The target is a bacterial acetyltransferase of the GNAT family.

Target sequence: MIPIELLPVCADDLDEMAGIFNYYVEHTLATYTETPVSVERFVSLMCFSPGYPAFVARDSDGALAGFGLLRPYSPIPAFDRTAELTCFLSKGNTGRGIGSAILQALESEAVELGIETIVATVSSLNEESLRFHLARGFVEQGRLVGIGSRNGRCFDVIYLQKTF

Starting binder: NESEDEEFDEFYLKLFKRFKEKVKDVDKLDSDEKEELKADFFAVAYRYILFLNRHNRNKMSESILELVEEIEKALN

Folding the sequences together gives this model.
């Protein structure tokens, strides 16, 4: 029941967003990246795409609680109706409906853009993210078994899909 | 629609200004750091160009064009 404000991402949010991403890089196995990245690298990795929605969630104190974005699945026009999702929540804010609020806002904007399908990829080492997506109507469509390695641990890349 | 374009131009203007600040010290970067910064810059510029094309815009704003050219020159 914590009040949350969803706002479009602006350039002034990037340092805090990179901070959330780098927390997961340093302290978990949830990201594919093994070492913290600069803000510039973070922006490159997220593939922020003009015309696609991106939101921050801020609590009543103005602290960044999470962010999420859609980007094109591919620059090839055959895939124009498909977007890829990325979402990160700050530590201590998982399981509180914030991720669902971000996802709902992204889906609302996706419909206006003519997006019909959202895809997400999740490391097999990130069980919380897998459960989150499955609970919100994503369906596992495939796994690329053992294609990743992080800190000497192999992981699968799990492909999840939600269609409107 | 015109308001949406202004918001995205403002976002990219600020983002390219961050690259400009980074390239002020490009001589202090090793070759790997410079190539990484260059790759990041081109990835961001490519996304902006896709936006222009998607919205039938042929031209960057003069401010963004000057920044992009300045950054590209500094990275070469």
């Amino acid at each position: 029941m914590i009040p949350i404000e969803l706002l479009p991402v602006c350039a002034d949010d990037l340092d805090e967003m990179a901070g959330i991403f780098n927390y997961y890089v340093e302290h978990t196995l949830a990201t594919y990246t093994e070492t913290p990245v600069s803000v510039e690298r973070f922006v490159s990795l997220m593939c922020f795409s003009p015309g696609y929605p991106a939101f921050v969630a801020r609590d009543s104190d103005g602290a960044l609680a999470g962010f999420g974005l859609l980007r094109p699945y591919s620059p090839i026009p055959a895939f124009d109706r498909t977007a890829e999702l990325t979402c990160f929540l700050s530590k201590g804010n998982t399981g509180r409906g914030i991720g669902s609020a971000i996802l709902q806002a992204l889906e609302s904007e996706a419909v206006e853009l003519g997006i019909e399908t959202i895809v997400a990829t999740v490391s097999s080492l990130n069980e919380e993210s897998l459960r989150f997506h499955l609970a919100r109507g994503f369906v596992e469509q495939g796994r690329l078994v053992g294609i990743g390695s992080r800190n000497g641990r192999c992981f699968d890349v799990i492909y999840l899909q939600k269609t409107f | 629609n015109e308001s949406e374009d202004e918001e995205f131009d403002e976002f990219y203007l600020k983002l390219f200004k961050r690259f400009k600040e980074k390239v002020k010290d490009v001589d202090k970067l090793d070759s790997d750091e410079k190539e990484e910064l260059k790759a990041d810059f081109f990835a961001v510029a490519y996304r902006y160009i896709l936006f222009l094309n998607r919205h039938n815009r042929n031209k960057m704003s003069e401010s963004i064009l000057e920044l992009v050219e300045e950054i590209e020159k500094a990275l070469n």

All structures and binding outcomes here are computed predictions, and none has been measured.

How does the binder fare with K22E and F51Y? It probably underperforms the starting design, which remains the parent sequence. Binder K22 forms a salt bridge with target E40, and binder F51 packs against target P50. The variant has no reliable modelled pose, so its contacts are unknown. Putting a negative charge beside E40 is a plausible cause, though the tyrosine may also contribute.

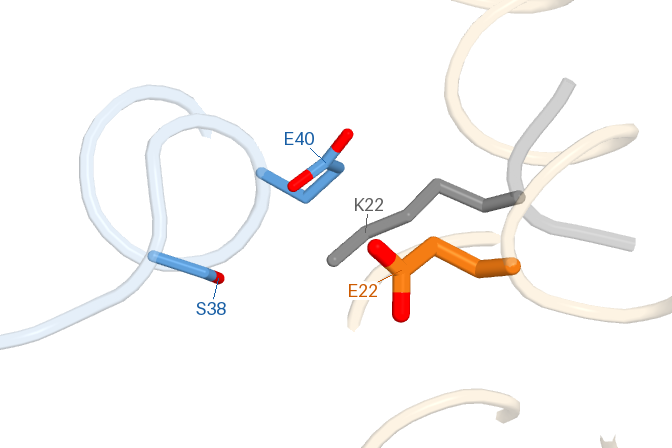
K22E near target S38 and E40, with the old side chain in gray, the new one in orange and target residues in blue. In every panel, a dashed line is a polar contact in that particular model; a bond that most other predictions lack is treated as absent in the text.

Gain, loss or no change from L15Y and F51G? A predicted gain, and both carry forward. On the binder's first helix, L15 reaches target V43, while the larger tyrosine covers target L14 as well. Glycine at 51 gives up the contact with target P50. Elsewhere, binder L37 settles against target E40, and binder R18 loses its salt bridge to that residue. Broader hydrophobic packing at 15 may outweigh the losses, but neither replacement is tested alone.

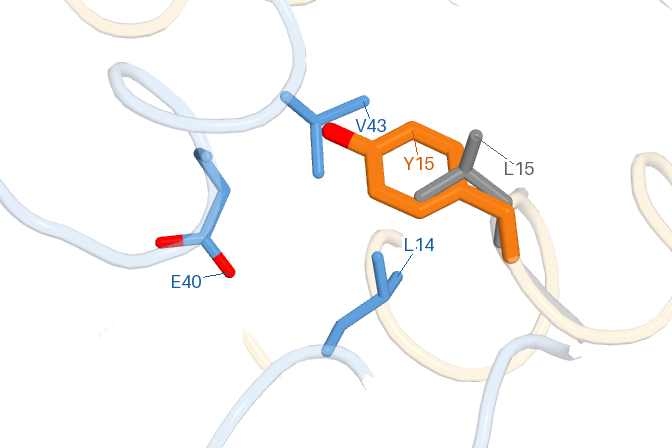
L15Y with target L14, E40 and V43.

Would Y12F and K14E make the binder better? Probably yes, by a large margin, and both join the parent sequence. Binder Y12 hydrogen-bonds to the backbone of target F48 and rests on P50. Phenylalanine loses that bond but lies along the target's F48, S49 and P50. Binder K14, which touches target A11 and pairs with target D12, becomes a glutamate that hydrogen-bonds to the A11 backbone. Binder F11 also gains target V9 and L14, and binder V44 meets target V43, so the pair may let the helices seat more snugly.

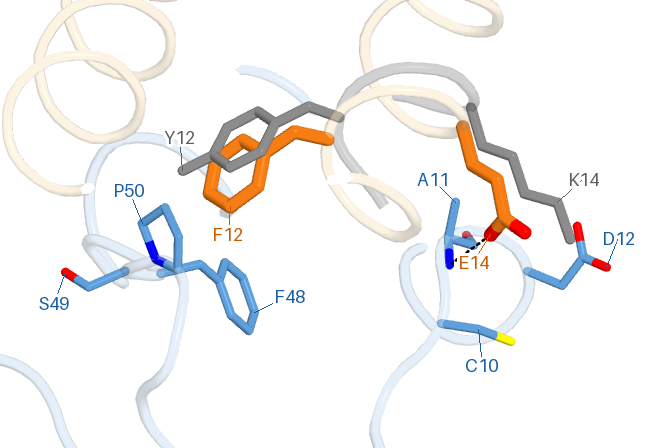
Y12F and K14E with target C10, A11, D12, F48, S49 and P50.

Suppose we swap in E14K and D40S. Is that an upgrade? No, a predicted downgrade. The restored lysine touches target A11 without the backbone hydrogen bond. On the second helix, binder D40 has a salt bridge with target R41 and a hydrogen bond to target S44, whereas the small, neutral serine only touches target E40. Either loss could explain the result, and both replacements are dropped.

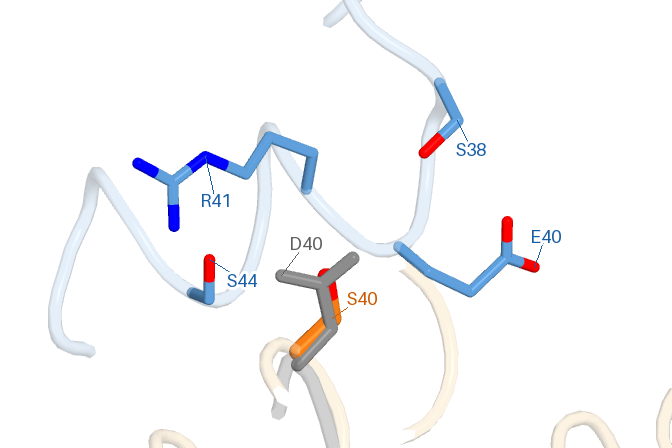
D40S with target S38, E40, R41 and S44.

What would happen to binding with E14Q and L37N? It would probably weaken. Glutamine keeps the hydrogen bond to the backbone of target A11 but lacks the charge. The polar asparagine at 37 loses leucine's packing against target E40, and binder D40 slips away from target S44. The lost packing, the lost charge or both may be responsible.

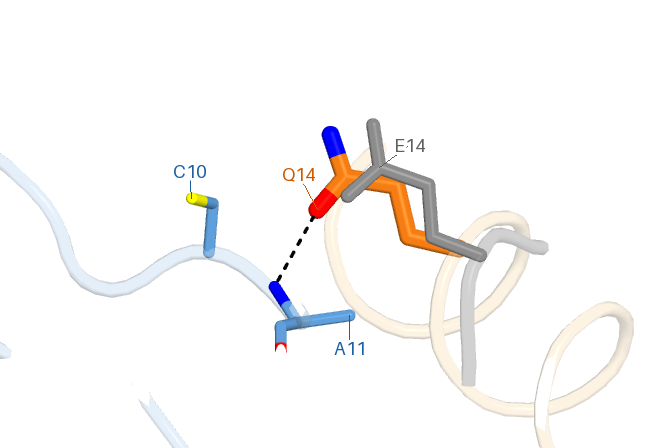
E14Q beside target C10 and A11.

Is a variant with R18I and A43Y better, worse or the same? Far worse, by prediction, with no dependable pose to inspect. In the parent sequence, binder R18 pairs with target D15, and binder A43 just grazes target S44. Isoleucine cannot make that salt bridge, and a tyrosine may be too bulky for the space an alanine occupies.

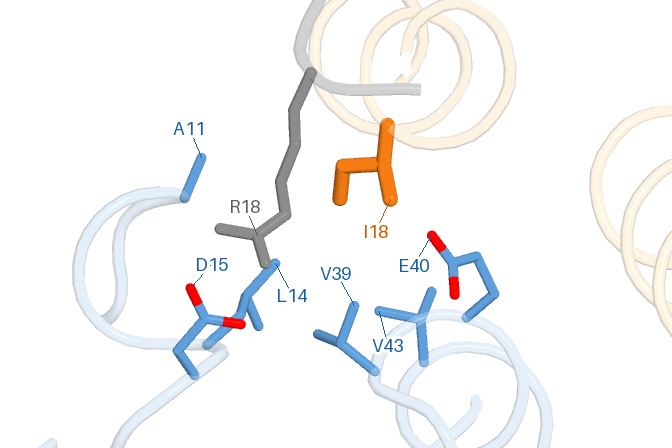
R18I with target residues including L14, D15, V39 and E40.

How do F11V and Y15F compare with the parent sequence? They probably underperform it badly, and the variant finds no trustworthy pose. Binder F11 nestles among target V9, C10, L14 and F48, with binder Y15 alongside on target L14 and V43. Valine is likely too short to fill that hydrophobic patch. Removing the tyrosine hydroxyl is a smaller chemical change, but its effect cannot be separated out.

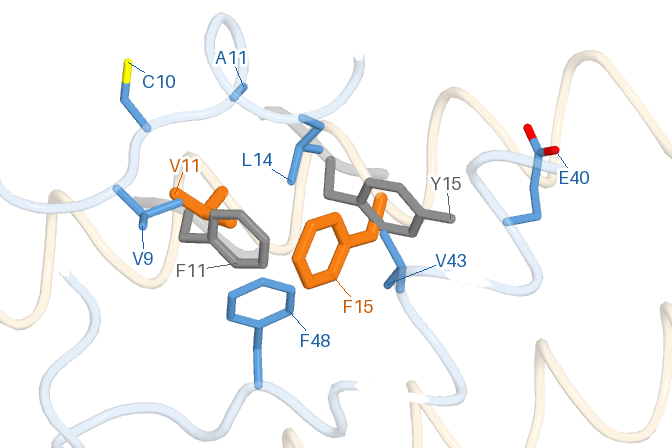
F11V and Y15F with target residues including V9, C10, L14, V43 and F48.

Do E36Q and R47H bring a gain, a loss or no change? Essentially no predicted change, so the parent sequence stays. Binder residue 36 only brushes target R41, whether it is glutamate or glutamine. Histidine at 47 rests on target C47 as arginine does, which suggests that this contact needs neither arginine's length nor its full charge.

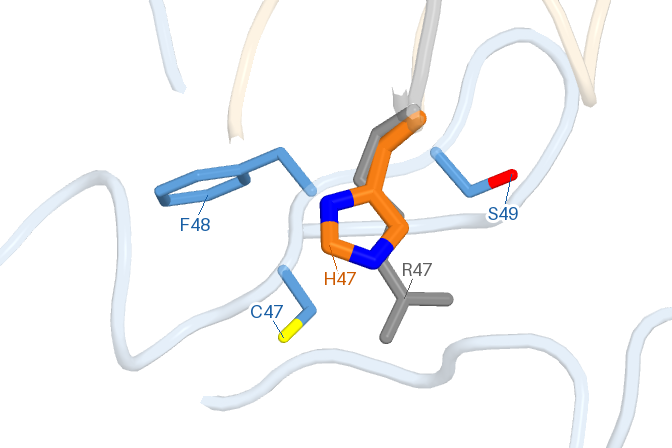
R47H beside target C47, F48 and S49.

Would E14I and R47Y improve the binder? Probably not; it looks worse. Isoleucine touches target A11, but its side chain cannot hydrogen-bond to the backbone as glutamate does. Tyrosine at 47 keeps target C47, extends to P72 and S49, and adds a backbone hydrogen bond with the latter. These added contacts do not explain the decline. Losing the acid at 14 might, as might an awkward fit for the larger ring.

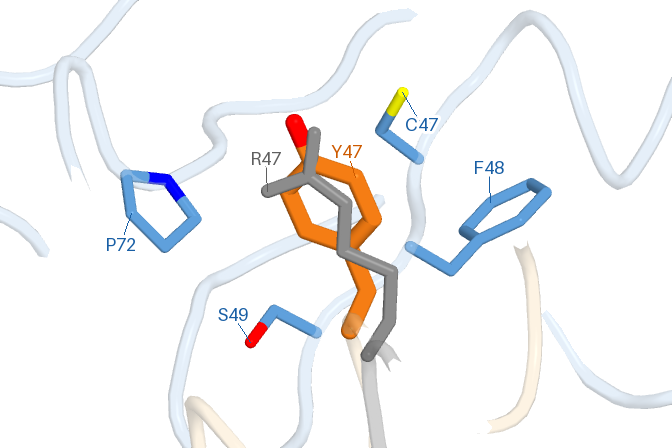
R47Y with target C47, F48, S49 and P72.

Suppose A43N and L50D go in. Would that be an upgrade? Yes, a predicted upgrade, and both are kept. Where binder A43 scarcely reaches target S44, asparagine hydrogen-bonds to both its side chain and its backbone, while binder D40 gives up its own bond to that serine. Binder L50 packs against target P75, but aspartate only skims P72 and P75. Binder R54 also gains a hydrogen bond to the backbone of target S74. The new polar contacts could help, as could trading a leucine for an acid at the edge of the interface.

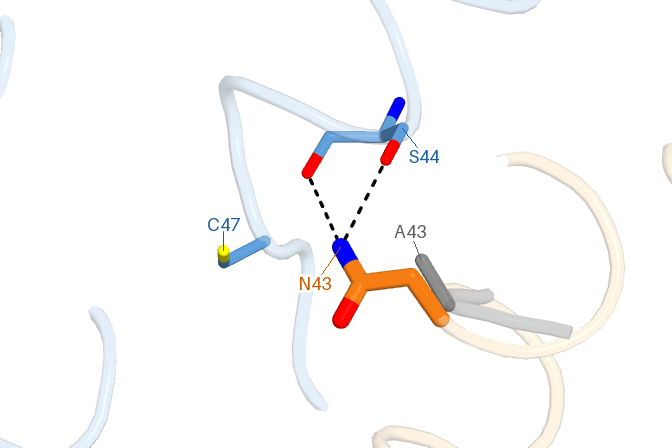
A43N with target S44 and C47.

What happens if E36Q and R47H are introduced into this new parent sequence? Probably little change at all. Glutamine at 36 now leans more firmly on target R41, histidine again takes arginine's place against target C47, and binder D40 recovers its hydrogen bond to target S44. These small shifts bring no clear predicted benefit, and the pair is set aside.

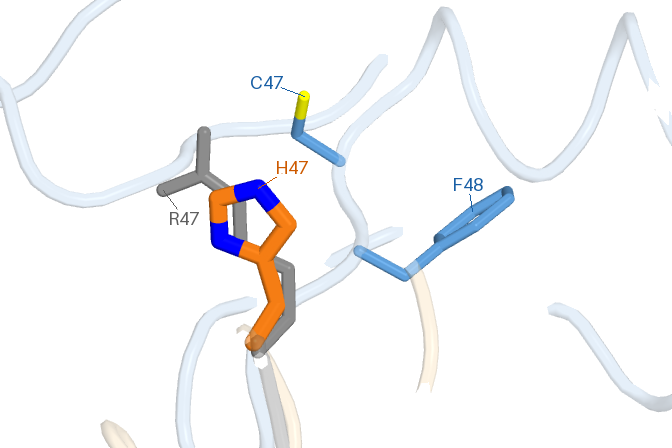
R47H next to target C47 and F48.

Is binding better, worse or the same with E36Q and N53K? About the same, as modelled. Glutamine again packs against target R41, which glutamate only grazes. Binder position 53 has no lasting contact with the target as either asparagine or lysine, so the added positive charge seems to have little to act on.

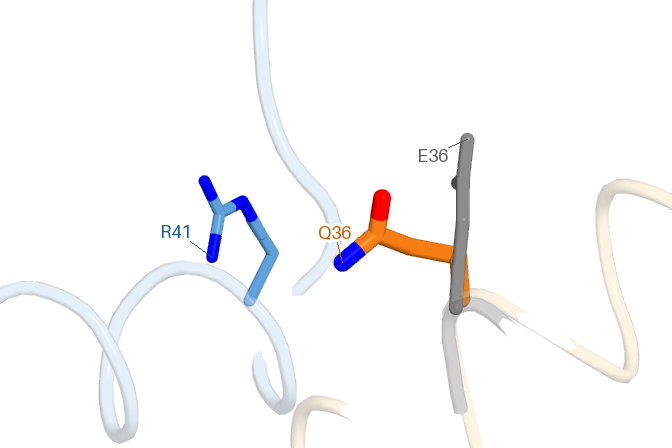
E36Q beside target R41.

How does a binder with F19P and R47W measure up? It probably falls far short of the parent sequence. Binder F19 lies against target E40, which proline hardly reaches. Tryptophan at 47 keeps target C47 and adds P72. Along the first helix, binder F11, F12 and Y15 lose target V9, S49 and L14 respectively. Proline lacks the backbone NH that a helix relies on, so distortion is a likely explanation, though the bulky tryptophan may share the blame.

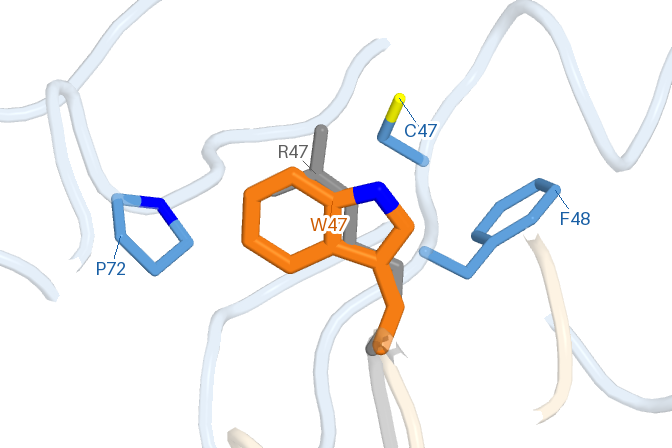
R47W with target C47, F48 and P72.

Gain, loss or no change from F11Y and F12W? A predicted loss. Tyrosine at 11 retains target C10, A11 and L14, but lets go of V9 and F48. Tryptophan at 12 covers the same target stretch as phenylalanine, F48 through P50, so its extra bulk finds no new partner. The hydroxyl at 11 may be unwelcome in this hydrophobic patch, although the two replacements are not separated.

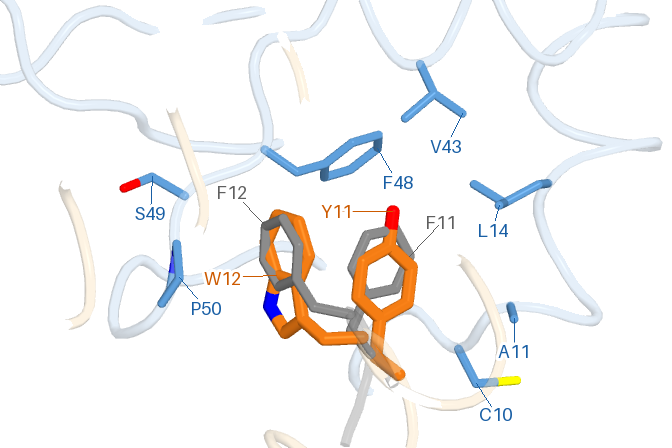
F11Y and F12W with target residues including C10, L14, F48 and P50.

Would F19N and K22M make a better binder? Probably not; it looks far worse. Both positions face target E40. Asparagine at 19 loses most of the contact the phenyl ring provides, and methionine at 22 still touches the glutamate but cannot form lysine's salt bridge. Binder R18 picks up a salt bridge to target E40, apparently without making up the difference.

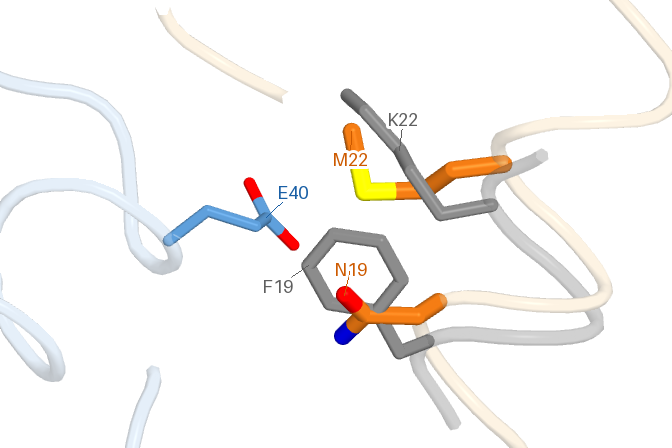
K22M and F19N around target E40.

Would swapping in N43G and D50E be an upgrade? No, the prediction is more of a wash, and the parent sequence is retained. Glycine gives up asparagine's hydrogen bonds to target S44, while the longer glutamate at 50 packs against target P75, which aspartate only skims. The two effects may cancel, or the bonds at 43 may matter less than they appear to.

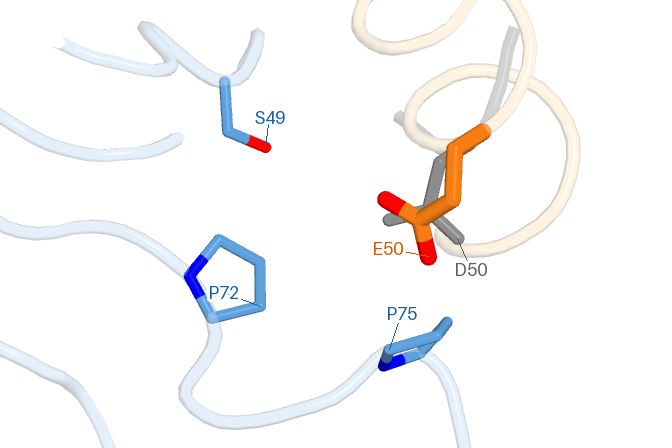
D50E with target S49, P72 and P75.

Suppose E36Q and F42E are introduced. What happens to binding? Probably very little. Glutamine once more settles against target R41. Binder position 42 makes no consistent target contact before or after, which may be why even a switch from an aromatic ring to an acid goes almost unnoticed.

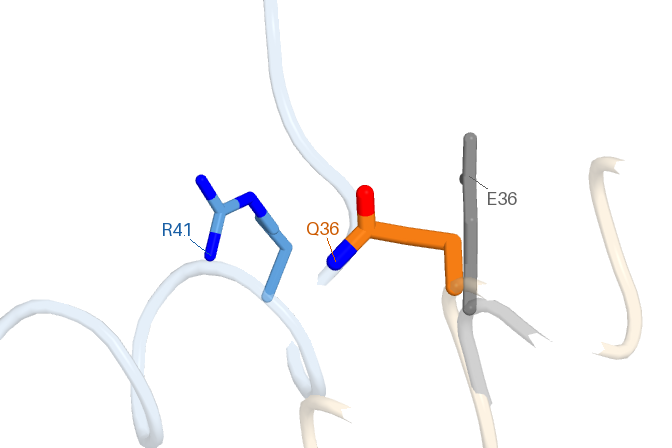
E36Q with target R41.

Are E14D and R47H better, worse or the same for binding? The same, near enough, in the prediction. In this parent sequence, binder E14 only grazes target A11, and aspartate does likewise while preserving the negative charge. Histidine again holds the contact with target C47. The binder appears to tolerate both, and neither is adopted.

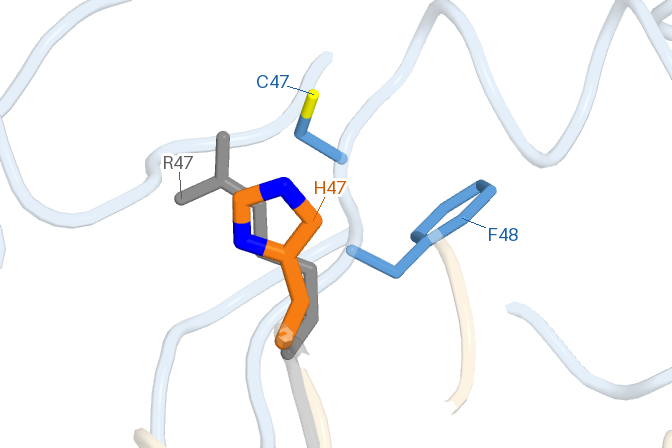
R47H with target C47 and F48.

The best design overall carries Y12F, K14E, L15Y, A43N, L50D and F51G. It has a confidently modelled interface and is predicted to bind far better than the starting design.

Final binder: NESEDEEFDEFFLEYFKRFKEKVKDVDKLDSDEKEELKADFFNVAYRYIDGLNRHNRNKMSESILELVEEIEKALN

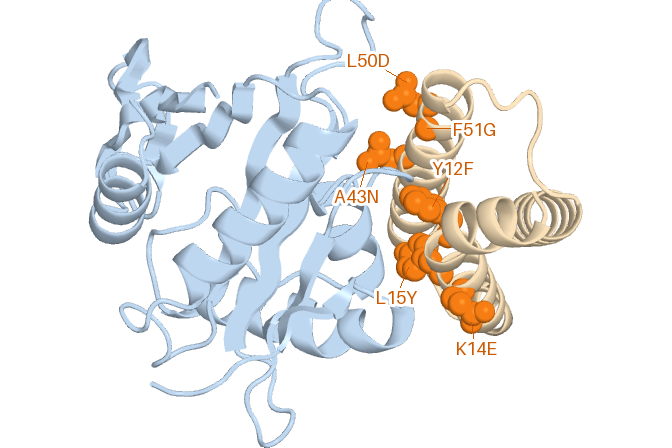
The final complex, with the target in pale blue, the binder in pale orange and the side chains that differ from the start as orange spheres.

For this target, the predictions favor a row of aromatic side chains on the binder's first helix. Phenylalanine at 11 fills the patch around target V9, L14 and F48, phenylalanines at 8 and 12 meet the loop bearing target P50, tyrosine at 15 spans target L14 and V43, and phenylalanine at 19 lies against target E40, joined by L37 from the second helix.

Around that core, they favor complementary charges: binder R18 for target D15, K22 for target E40, D40 for target R41 and R54 for target D80. An acid appears to suit binder position 14. Asparagine at 43 with aspartate at 50 works, as does glycine with glutamate, and position 47 accepts arginine or histidine. The replacements tried at 36, 42 and 53 make little predicted difference.

Since every round pairs its replacements, the warnings are inferences. The predictions argue against shrinking or adding polarity to binder F11 and F19, putting proline in the first helix, removing the charges at 18, 22 and 40, and placing large aromatic rings at 43 or 47.